# Tuning an antibody against a VOC family protein

The target is a VOC family protein from Alphaproteobacteria, possibly a single domain of it. Its binding site spans two helical stretches, a short strand and the adjoining loops. The binder is an antibody Fv.

Target sequence: MTAGLGRLILYTHRLEATAAFYSRYFGYEVHRQDGDRIVELRPPASGAVLMLHPAAKGQRQGQSLVKLVFDVKDVEAFCAAAKADGLTFGPIHKAEGYLFANAKDPSGNSISVSSRAFAQGSEKAG

Starting binder: VH: QVQLQESGPGLVAPSQSLSITCTVSGFSLTVYAVNWVRQPPGKGLEWLGMISDDDDTAYNSALKSRLSISKDNSKSQVFLKMNSLHTDDTARYYCARQIFRHFRYWGQGTTLTVSS VL: DIVLTQSPASLSASVGETVTITCRASGNLYKNLAWYQQKQGKSPQLLVYYASSLADGVPSRFSGSGSGTQYSLKINSLQPEDFGSYYCQHYHNRRWTFGGGTKLEIK

Predicted starting complex, target first:
């Protein structure tokens, strides 16, 4: 019997803005029951659920050492389209056989887009 | 320059099948999703379905049993197939390029008439 | 799922008037709402995305607003080229949904 990573909880002071961000740029479906303080972001195809939980009053937004990586086939095209749409990634980094670029979500969490999953001889991540 | 152009049979008899082709240029189908939308004469827009850069598909739930969307990345073509046609399927059919949550580029559309 | 109710269904106005078209949703859209213009015999064209962002080349007399379940498209000082049909659009649960449309006609 094994368990998969099913959910990641993101504590945030900016629940609505963060939900809109992942819905806009990564296609997440936003689900919320009446009266529920948690917003569930379900991936459009595969991947873990992101859960947005209200942060405690004194809980600082910003970083753990965790980064959310999104697999895209064409990092340059994704970043150009995102910039035109209001999301600016940092410089595109060239690695061996793939590209990646970094940004932050509205809650200050680190994210990246990466073509590593589609690199020659690489295992598929998405 | 981004372009999409639909082509189809124009006139088809009821109970037969439809195949419409969307030919694209100026962008890669391995990067952008394409959506199909139809518009019956004098009526509004109805979303039919989409195919992602990753070959994932989604369909209008009311039409799902009759629809199939596929593509050929090397030919820059997206295909809409619809089975069991009836006269209510008479419409102008559009393909559109999806950018995140909106459709910026549309084809000119092609008219399908379903008539005996 | 999400239902978009667009009003009015048709509207007559004169050049120079200001009009407002509304789109009401059955659930929160998180401002992920687009507006399209369709002139007679032409393909739809994107006017507004994310509720209030104007697409490139769209005149500033157009503006979008709204949040939650209520959204509006406002056209200030109507021009002859503004007559046609207008549609709101949203994505929810792997489906795109259009509003029923508003036909804007010259009075």
């Amino acid at each position: 019997m094994t368990a998969g990573l099913g959910r990641l909880i993101l504590y945030t002071h900016r629940l609505e803005a963060t939900a809109a961000f992942y819905s806009r740029y990564f296609g997440y479906e936003v689900h919320r029951q009446d009266g529920d303080r948690i917003v569930e972001l379900r991936p459009p195809a595969s991947g873990a659920v992101l859960m947005l939980h209200p942060a405690a009053k004194g809980q600082r937004q910003g970083q753990s050492l965790v980064k959310l990586v999104f697999d895209v086939k064409d990092v340059e095209a994704f970043c150009a389209a995102a910039k035109a749409d209001g999301l600016t990634f940092g410089p595109i980094h060239k690695a061996e056989g793939y590209l990646f670029a970094n940004a932050k979500d509205p809650s200050g969490n680190s994210i990246s887009v990466s073509s590593r999953a589609f690199a020659q001889g690489s295992e598929k991540a998405g | 320059q981004v372009q999409l152009q639909e082509s189809g049979p124009g006139l088809v008899a009821p109970s037969q099948s439809l195949s419409i082709t969307c030919t694209v240029s100026g962008f890669s189908l391995t990067v952008y999703a394409v959506n199909w939308v139809r518009q019956p004469p004098g009526k509004g827009l109805e979303w039919l379905g989409m195919i992602s850069d990753d070959d994932d598909t989604a369909y209008n739930s009311a039409l799902k049993s009759r629809l199939s969307i596929s593509k050929d990345n090397s030919k820059s073509q997206v295909f809409l197939k619809m089975n069991s046609l009836h006269t209510d399927d008479t419409a102008r059919y559009y393909c559109a390029r999806q950018i995140f949550r909106h459709f910026r580029y549309w084809g000119q559309g092609t008219t399908l008439t379903v008539s005996s | 799922d999400i239902v978009l109710t667009q009003s009015p269904a048709s509207l007559s106005a004169s050049v120079g008037e200001t009009v407002t078209i509304t789109c009401r949703a059955s659930g929160n859209l998180y401002k992920n709402l687009a507006w399209y213009q369709q002139k007679q015999g032409k393909s739809p064209q994107l006017l507004v995305y994310y509720a209030s962002s104007l697409a490139d080349g769209v005149p500033s007399r157009f503006s979008g607003s709204g949040s939650g379940t209520q959204y509006s498209l406002k056209i200030n000082s109507l021009q002859p080229e503004d007559f046609g049909s207008y549609y709101c659009q949203h994505y929810h649960n792997r489906r795109w949904t259009f509003g029923g449309g508003t036909k804007l006609e010259i009075k």

Binder residues carry H: or L: for the heavy or light chain and are numbered sequentially along each chain. Target residues have no prefix. All structures and binding effects here come from computation, not experiment. Each variant is built on and compared with the template, the best design so far.

## CDR-H1 and the light-chain loops

H:Tyr32 grazes Ala77 and Ala81, while L:Tyr30 lies against Glu16, Ala19, Ala20 and Val30. Is a variant with threonine in place of H:Tyr32 and asparagine in place of L:Tyr30 worth pursuing?

Prediction: No, it binds far worse. No reliable pose emerges. Removing both rings may cost too much nonpolar contact.

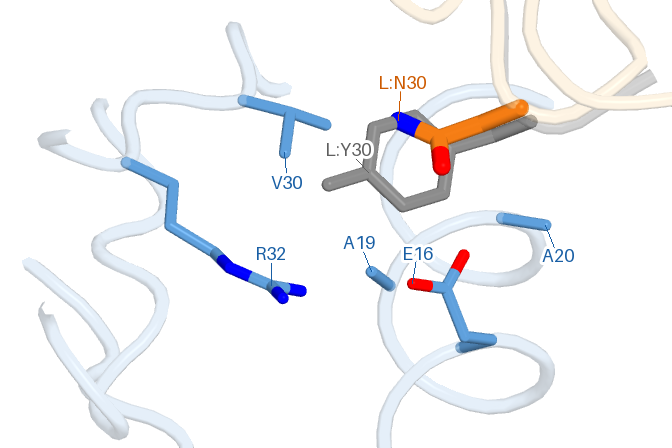
Asparagine in place of L:Tyr30, overlaid on the template's pose near Glu16, Ala20 and Val30, with the old side chain gray, the new orange and the target blue. Each close-up shows one of several predicted models, with close polar atoms joined by dashes; some don't hold up in repeat predictions, and the text doesn't count them.

H:Thr30 skims Lys73, and L:Asn93 rests on Glu29. How would the binder fare with serine in place of each?

Prediction: Likely far worse than the template. The pose becomes uncertain, which these modest contacts do not readily explain.

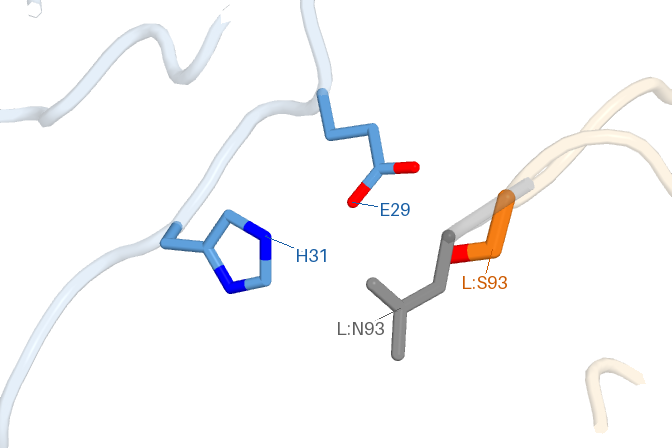
Serine in place of L:Asn93, beside Glu29 and His31.

## Around Arg24 and Asp85

H:His102 hydrogen-bonds to Asp85, and L:Tyr91 brushes Gly27 and Glu29. What would aspartate in place of H:His102 and phenylalanine in place of L:Tyr91 do to binding?

Prediction: Probably weaken it. H:Asp102 forms a salt bridge with Arg24 but sits near Asp85, where like charges may repel. L:Phe91 only brushes Glu29, and light-chain hydrogen bonds to Glu16, Arg24 and Asp85 disappear.

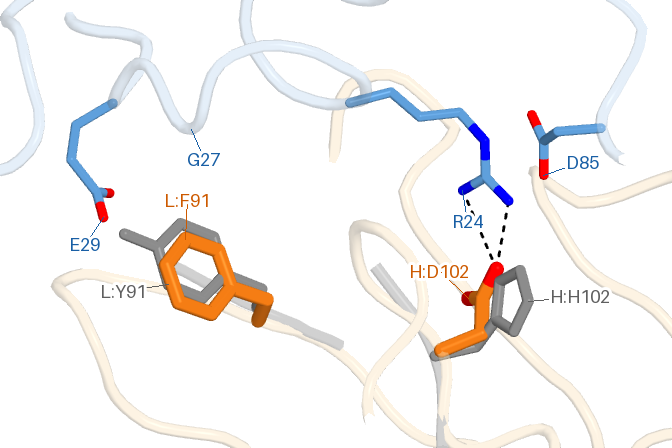
Aspartate in place of H:His102 and phenylalanine in place of L:Tyr91, with Arg24, Glu29 and Asp85.

L:Asn32 hydrogen-bonds to Ser23 and Arg24. With glutamine in place of it and arginine in place of the lightly touching L:Tyr91, would binding get stronger?

Prediction: No, it would weaken. L:Gln32 bonds to the Ala20 backbone instead and leans on Arg24, L:Arg91 finds no steady partner, and L:Tyr50 releases Asp85. The longer amide may fit this spot poorly.

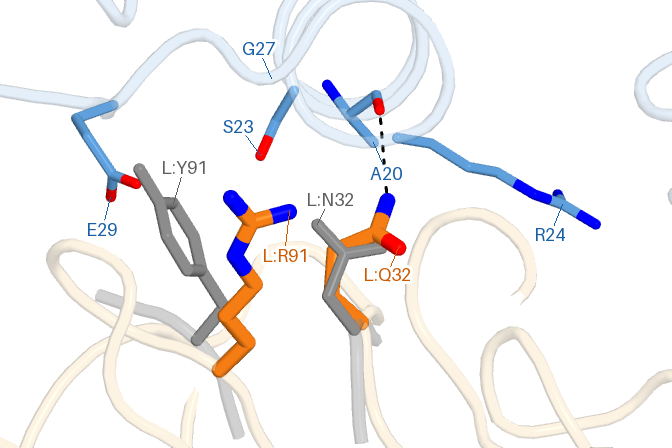
Glutamine in place of L:Asn32 and arginine in place of L:Tyr91, with Ala20, Ser23, Arg24 and Glu29.

## The edges of the site

H:Tyr32 sits loosely by Ala77 and Ala81, and L:His92 just reaches Val30. Does phenylalanine in place of each make a tighter or looser binder?

Prediction: Tighter, making this the new template. H:Phe32 settles onto Ala81, and L:Phe92 skims Glu29, Val30 and His31, although L:Asn28 loses its bond to Glu16. A nonpolar ring plausibly suits alanine's methyl group, but either mutation could be responsible.

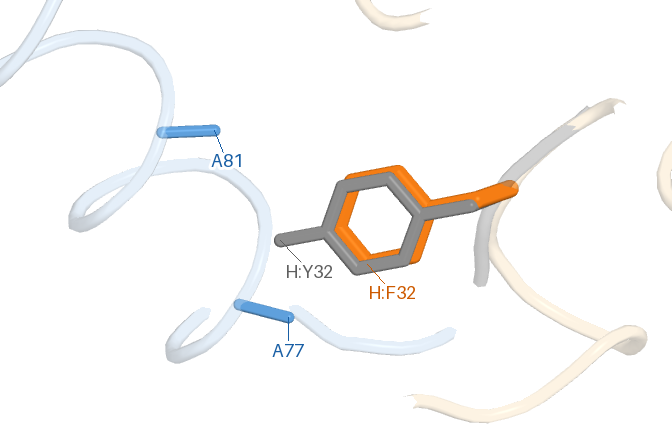
Phenylalanine in place of H:Tyr32, beside Ala77 and Ala81.

L:Lys31 grazes Arg24, while L:Asn32 bonds to Ser23 and Arg24. Is phenylalanine in place of L:Lys31, with glutamine in place of L:Asn32, worth pursuing?

Prediction: No, it binds far worse, with no dependable pose. Glutamine has now appeared in two setbacks, making it the likelier cause.

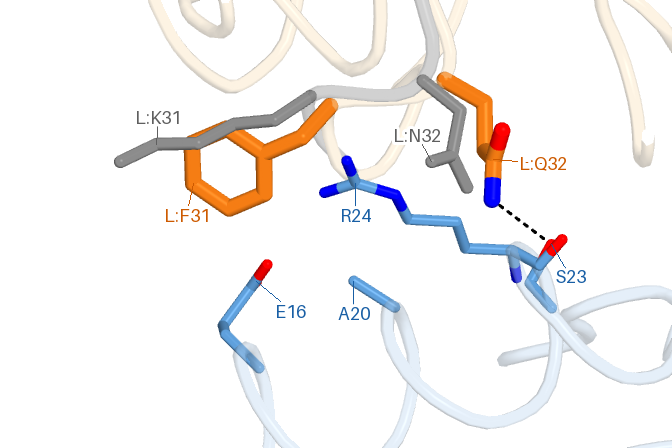
Phenylalanine in place of L:Lys31 and glutamine in place of L:Asn32, with Ala20, Ser23 and Arg24.

The framework residue L:Tyr49 rests on Asp85 and bonds to the Ala84 backbone, while L:Ser53 has no steady contact. How would the binder fare with leucine in place of L:Tyr49 and lysine in place of L:Ser53?

Prediction: Likely better, so both join the template. Leucine gives up the hydrogen bond, but both new side chains press against Asp85, whose charge may favor a nearby lysine. Elsewhere, H:Asp53 gains a salt bridge with Lys73, and H:Phe32 settles against Ala77.

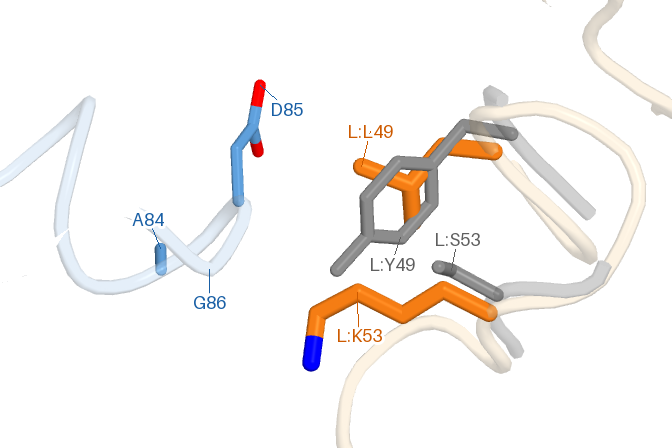
Leucine in place of L:Tyr49 and lysine in place of L:Ser53, with Ala84 and Asp85.

## CDR-H3 and its light-chain neighbors

H:His102 touches and bonds to Asp85, and L:Tyr30 covers Glu16, Ala20 and Val30. What would lysine in place of H:His102 and threonine in place of L:Tyr30 do to binding?

Prediction: Probably weaken it. H:Lys102 forms a salt bridge with Asp85, but L:Thr30 makes no steady contact, and L:Asn32 loses its bond to Arg24. The lost contacts may outweigh the new charge pair.

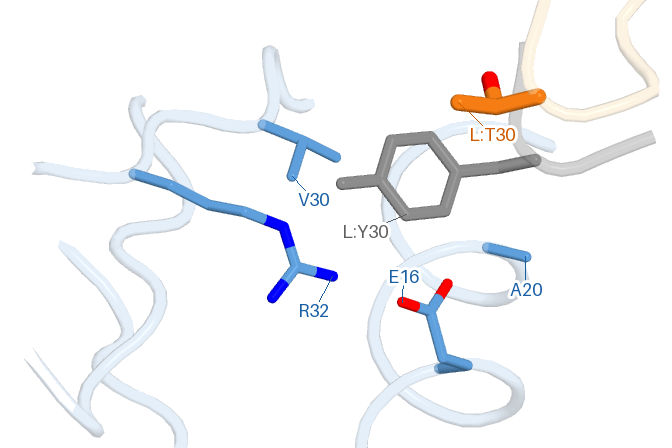
Threonine in place of L:Tyr30, with Glu16, Ala20, Val30 and Arg32.

L:Tyr91 has no steady contact in this template. With serine in place of it, and lysine again in place of H:His102 beside Asp85, would binding get stronger?

Prediction: Yes, and this becomes the template. H:Lys102 pairs with Asp85, and H:Arg101 gains a salt bridge with Glu29. L:Ser91 holds nothing steadily, though its small size may let neighbors settle. The contrast suggests that threonine was the previous variant's liability.

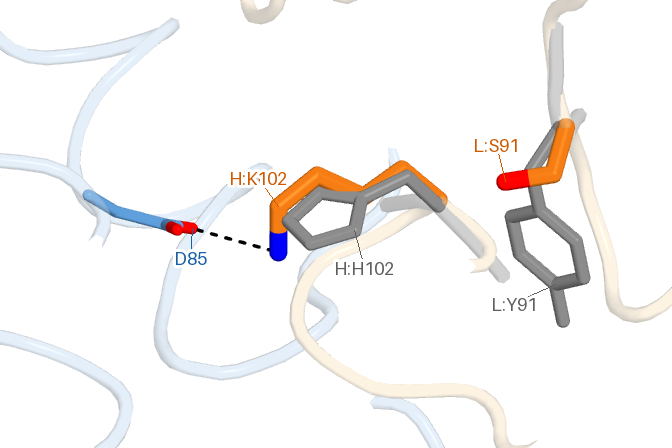
Lysine in place of H:His102 and serine in place of L:Tyr91, with Asp85.

L:Tyr30 still covers Glu16, Ala20 and Val30, and L:Asn32 holds Ser23 and Arg24. Does threonine in place of L:Tyr30, with glutamine in place of L:Asn32, bind tighter or looser?

Prediction: Much looser. L:Thr30 merely brushes Arg32, and L:Gln32 only skims Ala20, Ser23 and Arg24. CDR-L1 seems to lose its grip at both positions.

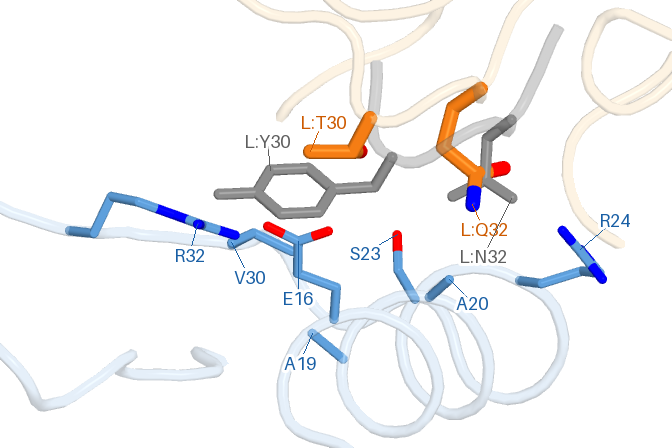
Threonine in place of L:Tyr30 and glutamine in place of L:Asn32, with Ala20, Ser23, Arg24 and Arg32.

H:Phe100 nestles among Arg24, Tyr25, Phe78, Ala81 and Ala82. Is tryptophan in place of it worth pursuing, together with tyrosine in place of L:Asn32, the partner of Ser23 and Arg24?

Prediction: No, it binds far worse, and no convincing pose is found. Either larger side chain could crowd the area around Arg24.

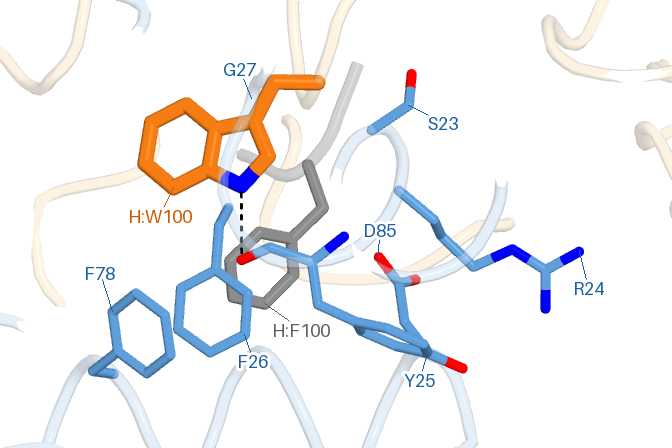
Tryptophan in place of H:Phe100, with Arg24, Tyr25, Phe78 and Asp85.

H:Arg101 bonds to Ser23 and the Tyr28 backbone and pairs with Glu29, while L:Tyr50 lies on Arg24 and Asp85. How would the binder fare with glutamate in place of H:Arg101 and phenylalanine in place of L:Tyr50?

Prediction: Likely worse. L:Phe50 keeps its contacts and adds Tyr25, but H:Glu101 only grazes Ser23, Arg24 and Gly27. Charge reversal is the probable cause, since glutamate can neither pair with Glu29 nor donate hydrogen bonds to backbone carbonyls.

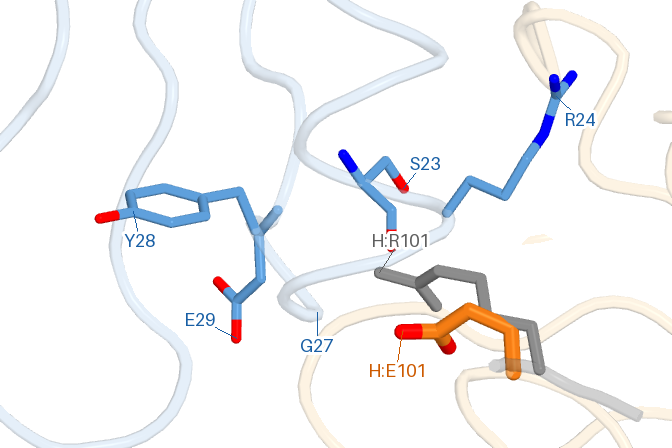
Glutamate in place of H:Arg101, with Ser23, Tyr28 and Glu29.

## Along CDR-L1

L:Asn28 barely reaches Glu16, and L:Asn32 bonds to Ser23 and Arg24. What would proline in place of L:Asn28 and lysine in place of L:Asn32 do to binding?

Prediction: Probably weaken it greatly. No trustworthy pose emerges. Proline may distort the loop, or lysine may be repelled by Arg24.

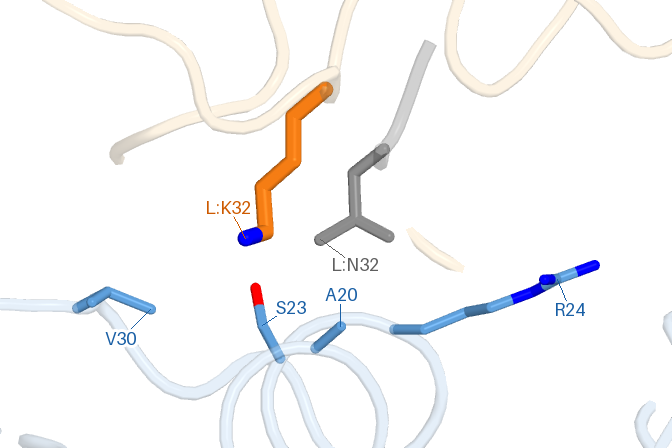
Lysine in place of L:Asn32, with Ala20, Ser23 and Arg24.

H:Ala33 has no steady contact, L:Tyr30 covers Glu16, Ala20 and Val30, and L:Asn32 holds Ser23 and Arg24. Would glycine in place of H:Ala33, threonine in place of L:Tyr30 and glutamine in place of L:Asn32 strengthen binding?

Prediction: No, it would weaken sharply. L:Thr30 rests on Val30, and L:Gln32 leans on Arg24 and bonds to the Ala20 backbone. H:Gly33 makes no steady contact and does not rescue this light-chain pair.

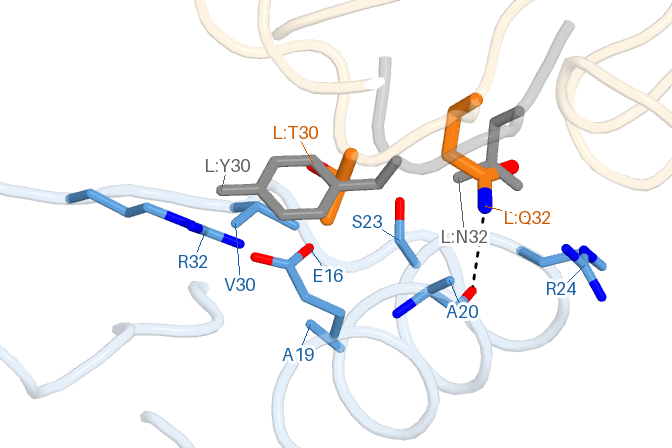
Threonine in place of L:Tyr30 and glutamine in place of L:Asn32, with Ala20, Arg24 and Val30.

L:Lys31 only grazes Arg24. Does phenylalanine in place of it, again with glycine in place of H:Ala33 and threonine in place of L:Tyr30, bind tighter or looser?

Prediction: Tighter, and all three are kept. L:Thr30 now fits against Ala19, Ala20 and Val30 and hydrogen-bonds to Arg32. L:Phe31 skims Glu16, Ala20 and Arg24, while H:Gly33 still has no steady contact. L:Asn32 keeps its bond to Ser23 but loses the one to Arg24. Threonine's value seems to depend on its neighbors, here L:Phe31 and the retained L:Asn32.

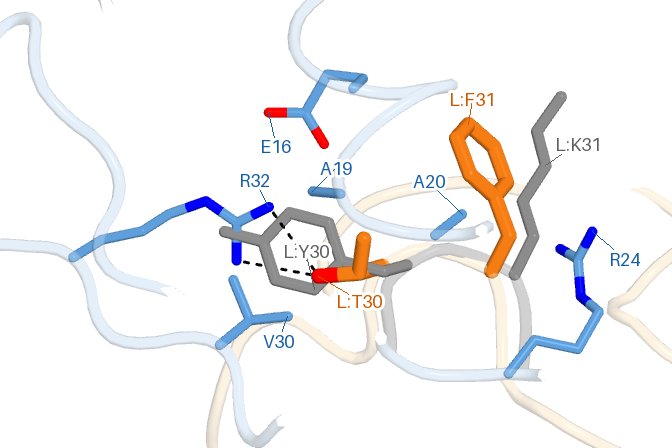
Threonine in place of L:Tyr30 and phenylalanine in place of L:Lys31, with Ala19, Ala20, Val30 and Arg32.

## The whole interface

This last variant is the best overall, with a confidently modelled interface and far better predicted binding than the start. It carries H:Phe32, H:Gly33, H:Lys102, L:Thr30, L:Phe31, L:Leu49, L:Lys53, L:Ser91 and L:Phe92.

Final binder: VH: QVQLQESGPGLVAPSQSLSITCTVSGFSLTVFGVNWVRQPPGKGLEWLGMISDDDDTAYNSALKSRLSISKDNSKSQVFLKMNSLHTDDTARYYCARQIFRKFRYWGQGTTLTVSS VL: DIVLTQSPASLSASVGETVTITCRASGNLTFNLAWYQQKQGKSPQLLVLYASKLADGVPSRFSGSGSGTQYSLKINSLQPEDFGSYYCQHSFNRRWTFGGGTKLEIK

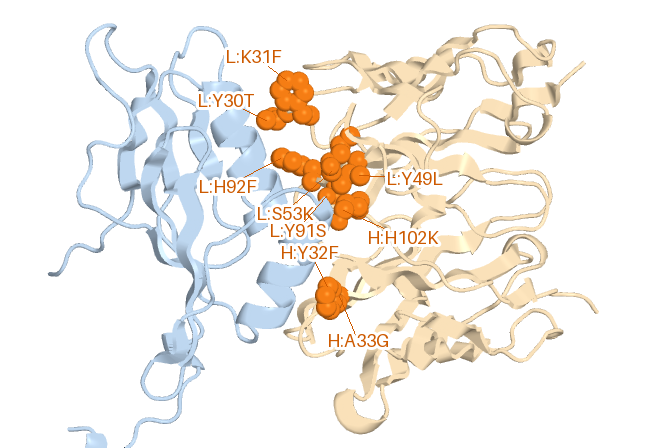
The final complex, with the target pale blue, the binder pale orange and the mutated side chains as orange spheres.

The predictions favor an interface centered on CDR-H3, with phenylalanine at H:100 against Tyr25, Phe78 and their neighbors, arginine at H:101 for Ser23 and Glu29, and lysine at H:102 for Asp85. H:Arg104, L:Leu49, L:Tyr50 and L:Lys53 also gather around Asp85. At the edges, they favor a nonpolar ring at H:32 over Ala81, and either tyrosine at L:30 or threonine accompanied by L:Phe31 and H:Gly33.

They argue against acidic residues at H:101 and H:102, and against replacing the compact amide of L:Asn32, since every variant with glutamine, tyrosine or lysine there falls behind. Because no mutation is tried alone, these preferences are inferences from combinations.